Refining a minibinder against a Pararhodobacter head-tail joining protein

The target is a head-tail joining protein from Pararhodobacter, possibly a single domain of it. The binder has 65 residues and three helices.

Target sequence: MTSVFDGMATRLAGVFGAPDILWLPEGLAPLTVPSIFRMVPVEMADETGEPVLGLAPVWRVPRNKDWARNPQRGDRIQLPDGRIYRLTWVQSSGSPAEDRFLHCALEEAT

Starting binder: SNYIQETVNEAISDLVSLYEYLVDNGYSEADQRIEIRDVLRQYVPYLSDEKVDELVDQFFKDIEQ

Co-folded model of the target and the binder:
Amino acid sequence: MTSVFDGMATRLAGVFGAPDILWLPEGLAPLTVPSIFRMVPVEMADETGEPVLGLAPVWRVPRNKDWARNPQRGDRIQLPDGRIYRLTWVQSSGSPAEDRFLHCALEEAT
Amino acid sequence: SNYIQETVNEAISDLVSLYEYLVDNGYSEADQRIEIRDVLRQYVPYLSDEKVDELVDQFFKDIEQ
């Protein structure tokens, strides 16, 4: 499957790997981090309770031992277009033998 | 780099699922391109129109090979 989409995979890797996202930790200096912002499909309920697909913002960032601390709930990020999101919870991702990163659920900060 | 690859694989899987839905429901090729473009713009909202169009073209190029 992925070999059929090698061209798409190359282009998407460039898209997801390109932006510098600004992490705005509460109480610490802002830091530009190589990371990924994406809207992911999630199942939601409409006003009648029926399931529909919605989009939820997420932030994926590799762990960095040089940080004063990891990203946590309440921190913010700023996208290259200036939009700001707030972290609602943080989950470690990856297996013991694989690359490790943080998967952060977000909410829009208006 | 595993988090990039994982994100890429997820995005492609999501787009393929949408494509299969559109084909199964009789959407024309022109309408398929419109729907795929709309979803790509929503997935990464800070991308320029040009980058989104490049992604749409690449997606359909890969399918048609």

The site combines a largely nonpolar helical stretch of the target, including M8, L12, A13, V15 and F16, with the nearby loop residue F5 and strands bearing I36, R38, R60 and F101. All structures and binding outcomes here come from a model, and none has been measured. Each step makes one or two substitutions in the parent sequence, meaning the best binder so far, and is compared with it.

1. Y3E replaces a tyrosine in the binder's first helix that lies against target S35, I36, R60, P62 and F101. Relative to the parent sequence, predicted binding is about equivalent. The glutamate keeps I36, R60 and F101 and hydrogen-bonds to target H103, which may offset the lost ring. The substitution is not carried forward.

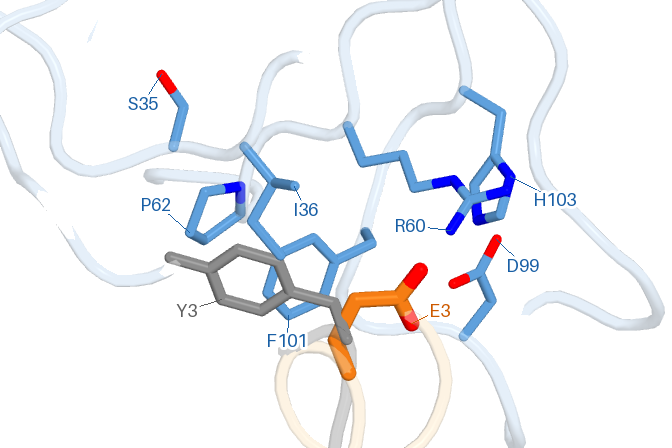
Y3E near target I36, R60, F101 and H103, with the old side chain gray, the new one orange and target residues blue. Only one of the repeated predictions is pictured each time, with dashes for its possible hydrogen bonds; the description keeps to bonds found in a majority of the models.

2. I4V shortens a first-helix residue touching target A13 and I36, while L47F enlarges a loop residue touching target V15. Once both are introduced, the binder is predicted to bind more weakly. Both positions keep their partners, and the phenylalanine adds target F16, so the contacts do not explain the decline. Both are discarded.

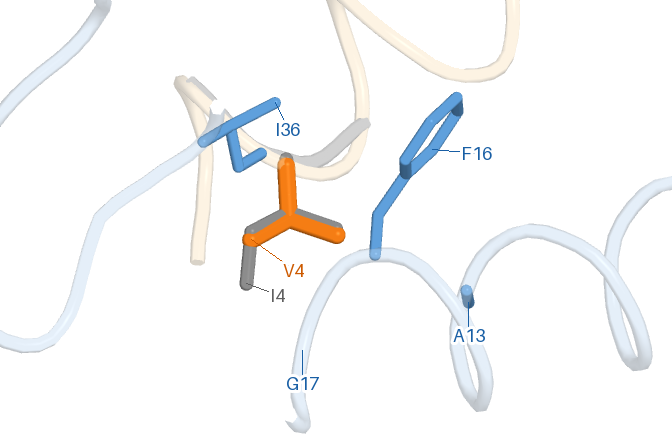
I4V beside target A13, F16, G17 and I36.

3. V8Y changes a first-helix valine nestled among target A9, L12, A13 and F16. Should it be made, recognition of the target is expected to deteriorate sharply. The tyrosine reaches target I36 and the G17 backbone, but binder A11, L40 and V44 lose nonpolar contacts. The ring probably wedges the surfaces apart, and valine stays.

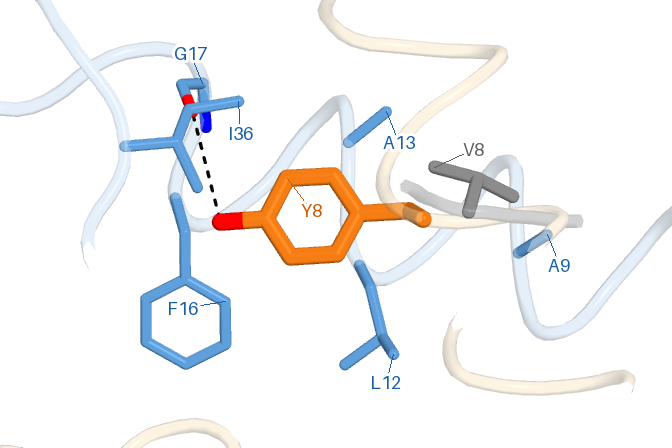
V8Y among target A9, L12, A13, F16, G17 and I36.

4. D62H alters a third-helix aspartate that touches target F5 and hydrogen-bonds to the M8 backbone. With it, the modelled complex seems much more loosely bound. Histidine bonds to the target's V4 backbone instead, and binder Q58 loses its hydrogen bond to target R11. Aspartate, which is kept, may be better suited to the exposed backbone amides at the start of the target helix.

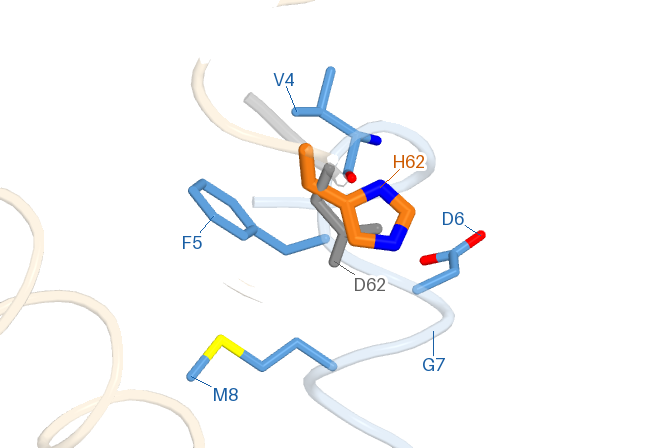
D62H beside target V4, F5, G7 and M8.

5. F59Y adds a hydroxyl to a third-helix ring resting on target F5 and M8. The prediction puts the variant level with the parent sequence. Its partners are the same, suggesting that the ring does the packing and the hydroxyl adds little. Phenylalanine remains.

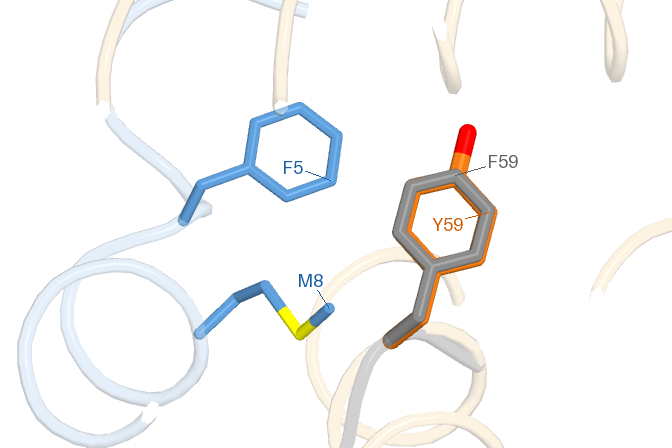
F59Y against target F5 and M8.

6. A11V enlarges a first-helix alanine touching target F16, and Y46N replaces a loop tyrosine lying on target L79, P80 and D81. Once they are introduced, computed binding is neither tighter nor weaker. Valine adds target L12, while asparagine trades the ring's packing for a hydrogen bond to target R83. A gain and a loss may cancel, or both may be neutral. The pair is set aside.

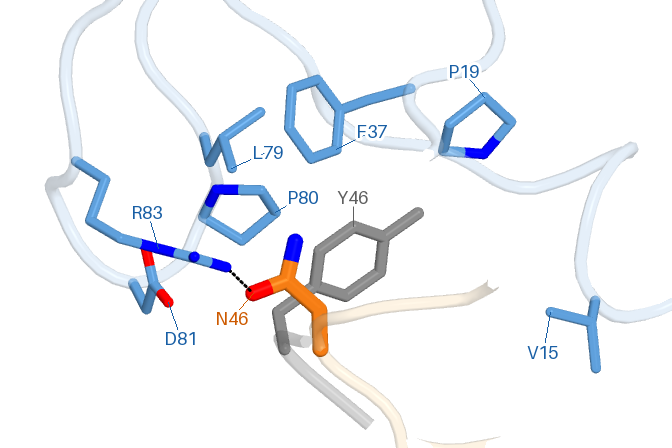
Y46N near target L79, P80, D81 and R83.

7. Y43V changes a second-helix residue that packs against target R38 and forms a backbone-to-backbone hydrogen bond with M39. L47Q puts a polar group in the loop beside target V15. Should both be made, predicted recognition deteriorates. Valine touches only target F16, while glutamine still meets V15. Losing the link to the strand is a plausible cause, though the glutamine may contribute. Neither is kept.

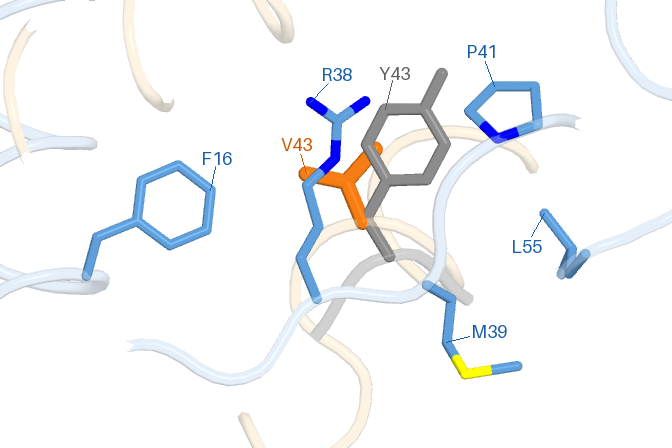
Y43V near target F16, R38 and M39.

8. I4L rearranges the branching of the binder side chain on target A13 and I36. With it, the modelled complex seems just as tightly bound. Leucine also reaches target F16 and G17, but binder V8 loses F16, so packing appears to be redistributed without net benefit. The parent sequence stands.

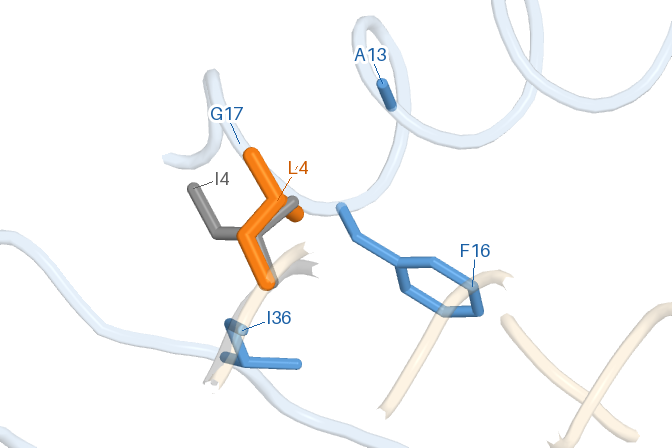
I4L beside target A13, F16, G17 and I36.

9. A11L puts a larger nonpolar residue in place of the binder alanine touching target F16. Against the parent sequence, predicted binding is far better. Leucine contacts both L12 and F16 of the target, and binder D62 gains a hydrogen bond to the target's G7 backbone, although binder V44 leaves target V15. The added bulk probably fills space that alanine leaves empty. This variant becomes the parent sequence.

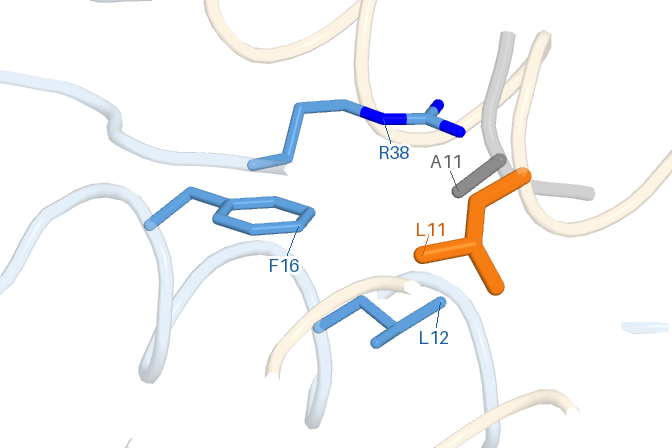
A11L near target L12, F16 and R38.

10. D62N removes the charge from the binder aspartate, which now touches target F5 and G7 and bonds to the G7 and M8 backbone. Once it is introduced, the binder is expected to be weaker. Asparagine keeps the M8 bond but swaps G7 for V4, and the salt bridge from binder E54 to target R11 disappears. As with histidine, the result suggests that the start of this helix favors a negative charge. Aspartate stays.

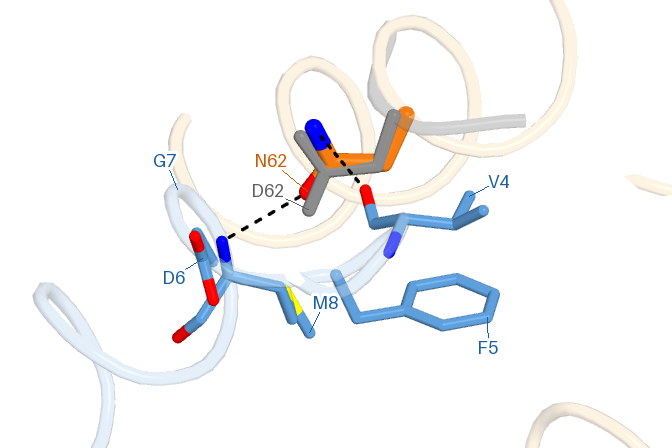
D62N beside target V4, F5, G7 and M8.

11. I12L alters a first-helix residue contacting target F5, M8, A9 and L12, and L40F enlarges a second-helix residue on target M8. Should both be made, predicted recognition continues essentially unaltered. Leucine retains only F5 and M8, phenylalanine stays on M8, and binder L47 loses target V15. The patch seems to tolerate some nonpolar reshuffling, but the pair is not adopted.

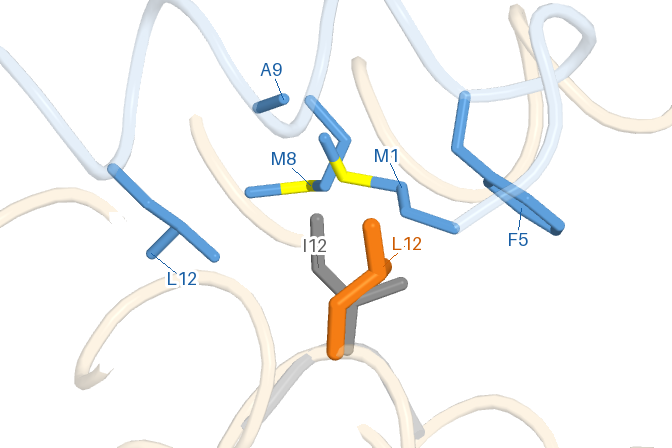
I12L near target F5, M8, A9 and L12.

12. S1G removes the binder's N-terminal serine, which hydrogen-bonds to target D99 through side chain and backbone. Q42L replaces a second-helix glutamine on target L55. With both, the computed complex seems more loosely bound. Glycine only grazes target E98, while leucine still rests on L55. The missing hydrogen bonds may be responsible, though the two effects cannot be separated. Both are dropped.

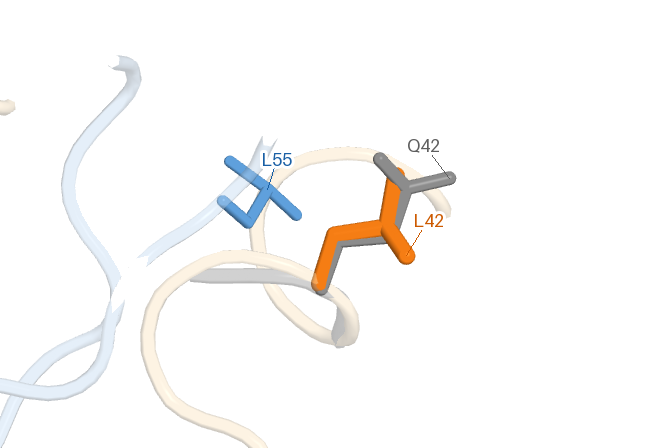
Q42L beside target L55.

13. E6L replaces a first-helix glutamate lying close to the like charge of target E98. The predicted result is on a par with the parent sequence. Leucine only brushes target R60 and F101, while binder T7 gains target R38 and binder L47 loses target V15. Any repulsion relieved is probably minor, and glutamate is retained.

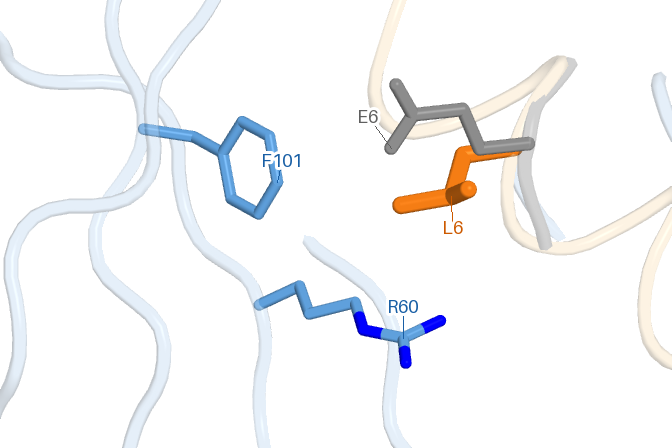
E6L near target R60 and F101.

14. D62Y replaces the binder aspartate bonded to the target's G7 and M8 backbone, and I63Q makes its neighbor on target F5 polar. Once they are introduced, the binder is predicted to be far weaker. Tyrosine touches only target V4, glutamine hardly reaches F5, and binder L11 loses target L12 and F16. This fits the earlier results at position 62, although I63Q may share the cost. Neither goes forward.

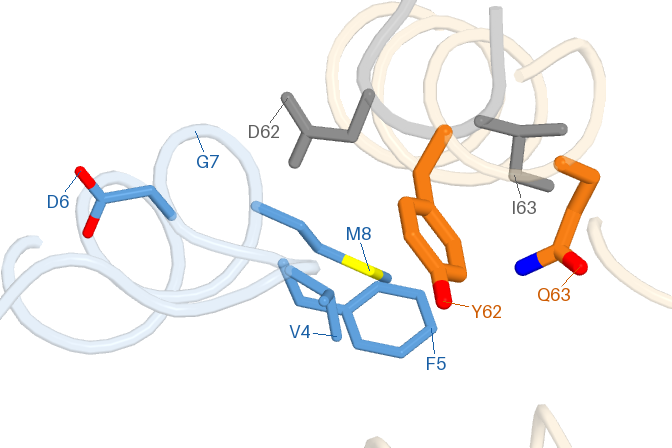
D62Y and I63Q near target V4, F5, G7 and M8.

15. Y3M replaces the binder ring on target I36, R60, P62 and F101, while L11V shortens the residue on target L12 and F16. Should both be made, recognition is expected to improve. Methionine keeps the ring's partners and adds target V61, and valine holds both L12 and F16, though binder I4 loses target I36. A flexible chain may fit the strands better, and valine may be bulk enough, but neither substitution is tested alone. Both enter the parent sequence.

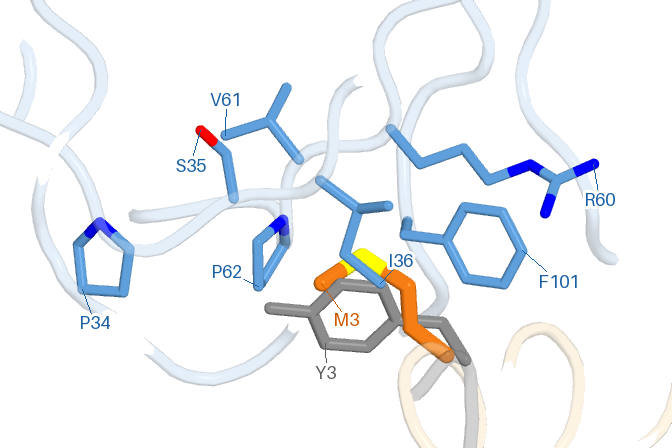
Y3M among target I36, R60, V61, P62 and F101.

16. M3Y restores tyrosine where methionine meets target I36, R60, V61, P62 and F101, and P45A replaces a loop proline on target F37 and M39. With these, the modelled complex seems far more loosely bound. Tyrosine gives up V61 but touches S35 and bonds to the target's P34 backbone, while alanine merely skims target R83. Binder Q42 loses target L55, and binder Y43 loses target R38 and its bond to M39. Proline may hold this segment in place, though the reversion could also matter. Both are discarded.

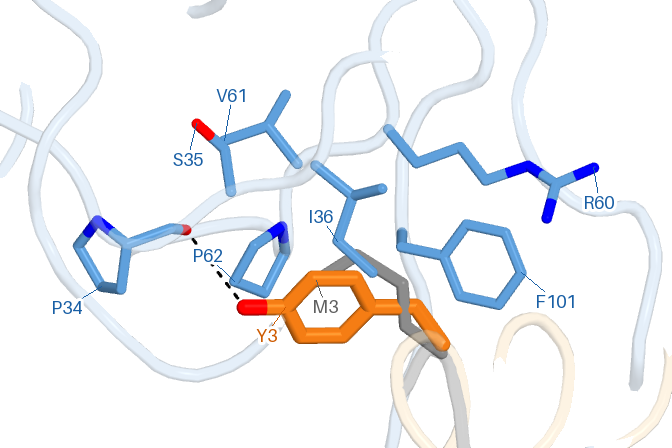
M3Y near target P34, S35, I36, R60 and P62.

17. N9Y changes a first-helix residue that scarcely meets target M1, and V44Y enlarges a loop valine on target F16. Compared with the parent sequence, predicted binding is far worse. The first tyrosine finds no stable partner, the second touches target F16 and R38, and binder L40 loses target M8. Crowding near F16 is possible, but the contacts do not settle the cause. The pair is dropped.

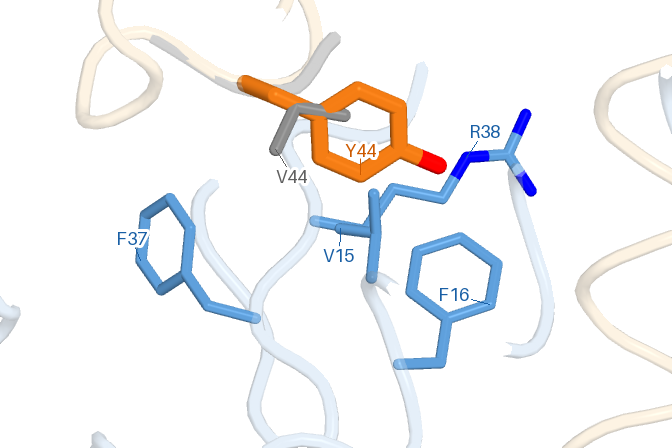
V44Y near target V15, F16, F37 and R38.

18. E10L replaces the first-helix glutamate that forms salt bridges with target R38 and R60. Once it is introduced, computed binding becomes much weaker. Leucine lies against target I36, R60 and F101, and binder M3 slides from I36, R60 and V61 toward target V33, P34 and N64. The charge pairing probably fixes the helix's position in a way nonpolar contact cannot. Glutamate stays.

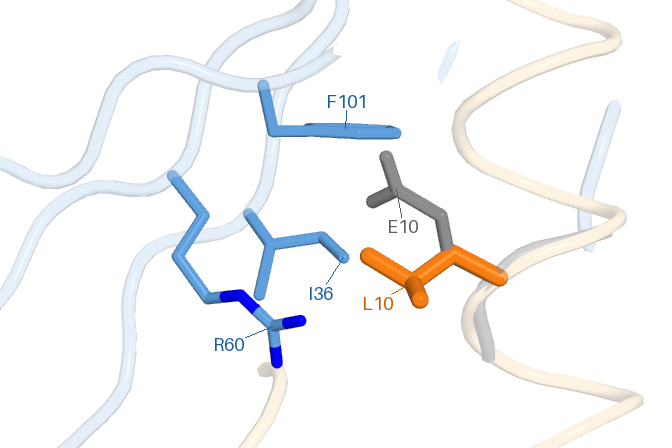
E10L near target I36, R60 and F101, with the old binder laid onto the new pose.

19. Q58W replaces a third-helix glutamine that touches target G7, M8 and R11 and hydrogen-bonds to R11. Should it be made, recognition is predicted to stay about the same. Tryptophan lies on G7 and R11, its broad face perhaps compensating for the lost hydrogen bond and M8 contact. It is not adopted.

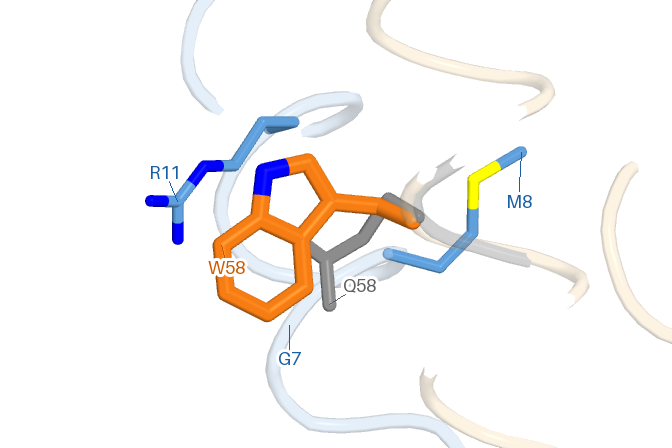
Q58W beside target G7, M8 and R11.

The best design is the one from step 15, which differs from the start by Y3M and A11V. It is predicted to bind far better than the starting binder, with a confidently modelled interface.

Final binder: SNMIQETVNEVISDLVSLYEYLVDNGYSEADQRIEIRDVLRQYVPYLSDEKVDELVDQFFKDIEQ

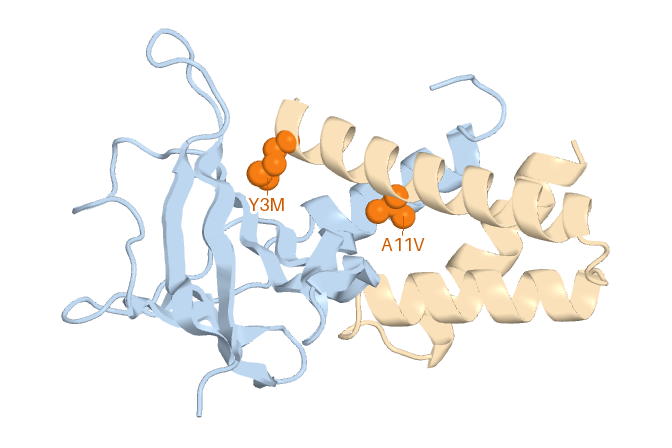
The final complex, with the target pale blue, the binder pale orange and the side chains that differ from the start as orange spheres.

For this target, the predictions favor closely fitted nonpolar packing on its helix, held in place by specific polar contacts. Around target L12 and F16, they favor valine at binder position 8 and more bulk than alanine at 11, either leucine or valine paired with methionine at 3. Binder I12, L40, L55, F59 and I63 cover the patch around target F5 and M8, where conservative changes at 12, 40 and 59 make little difference.

The predictions also favor two acidic binder residues: E10 between target R38 and R60, and D62 against the target's G7 and M8 backbone. Binder Y43 and P45 along the target's F37 to M39 strand appear worth keeping, although that evidence comes from paired substitutions. They disfavor removing either acidic charge and placing tyrosine at position 8, and possibly at 44. A substitution that gains contacts of its own can still lower predicted affinity when its neighbors lose theirs.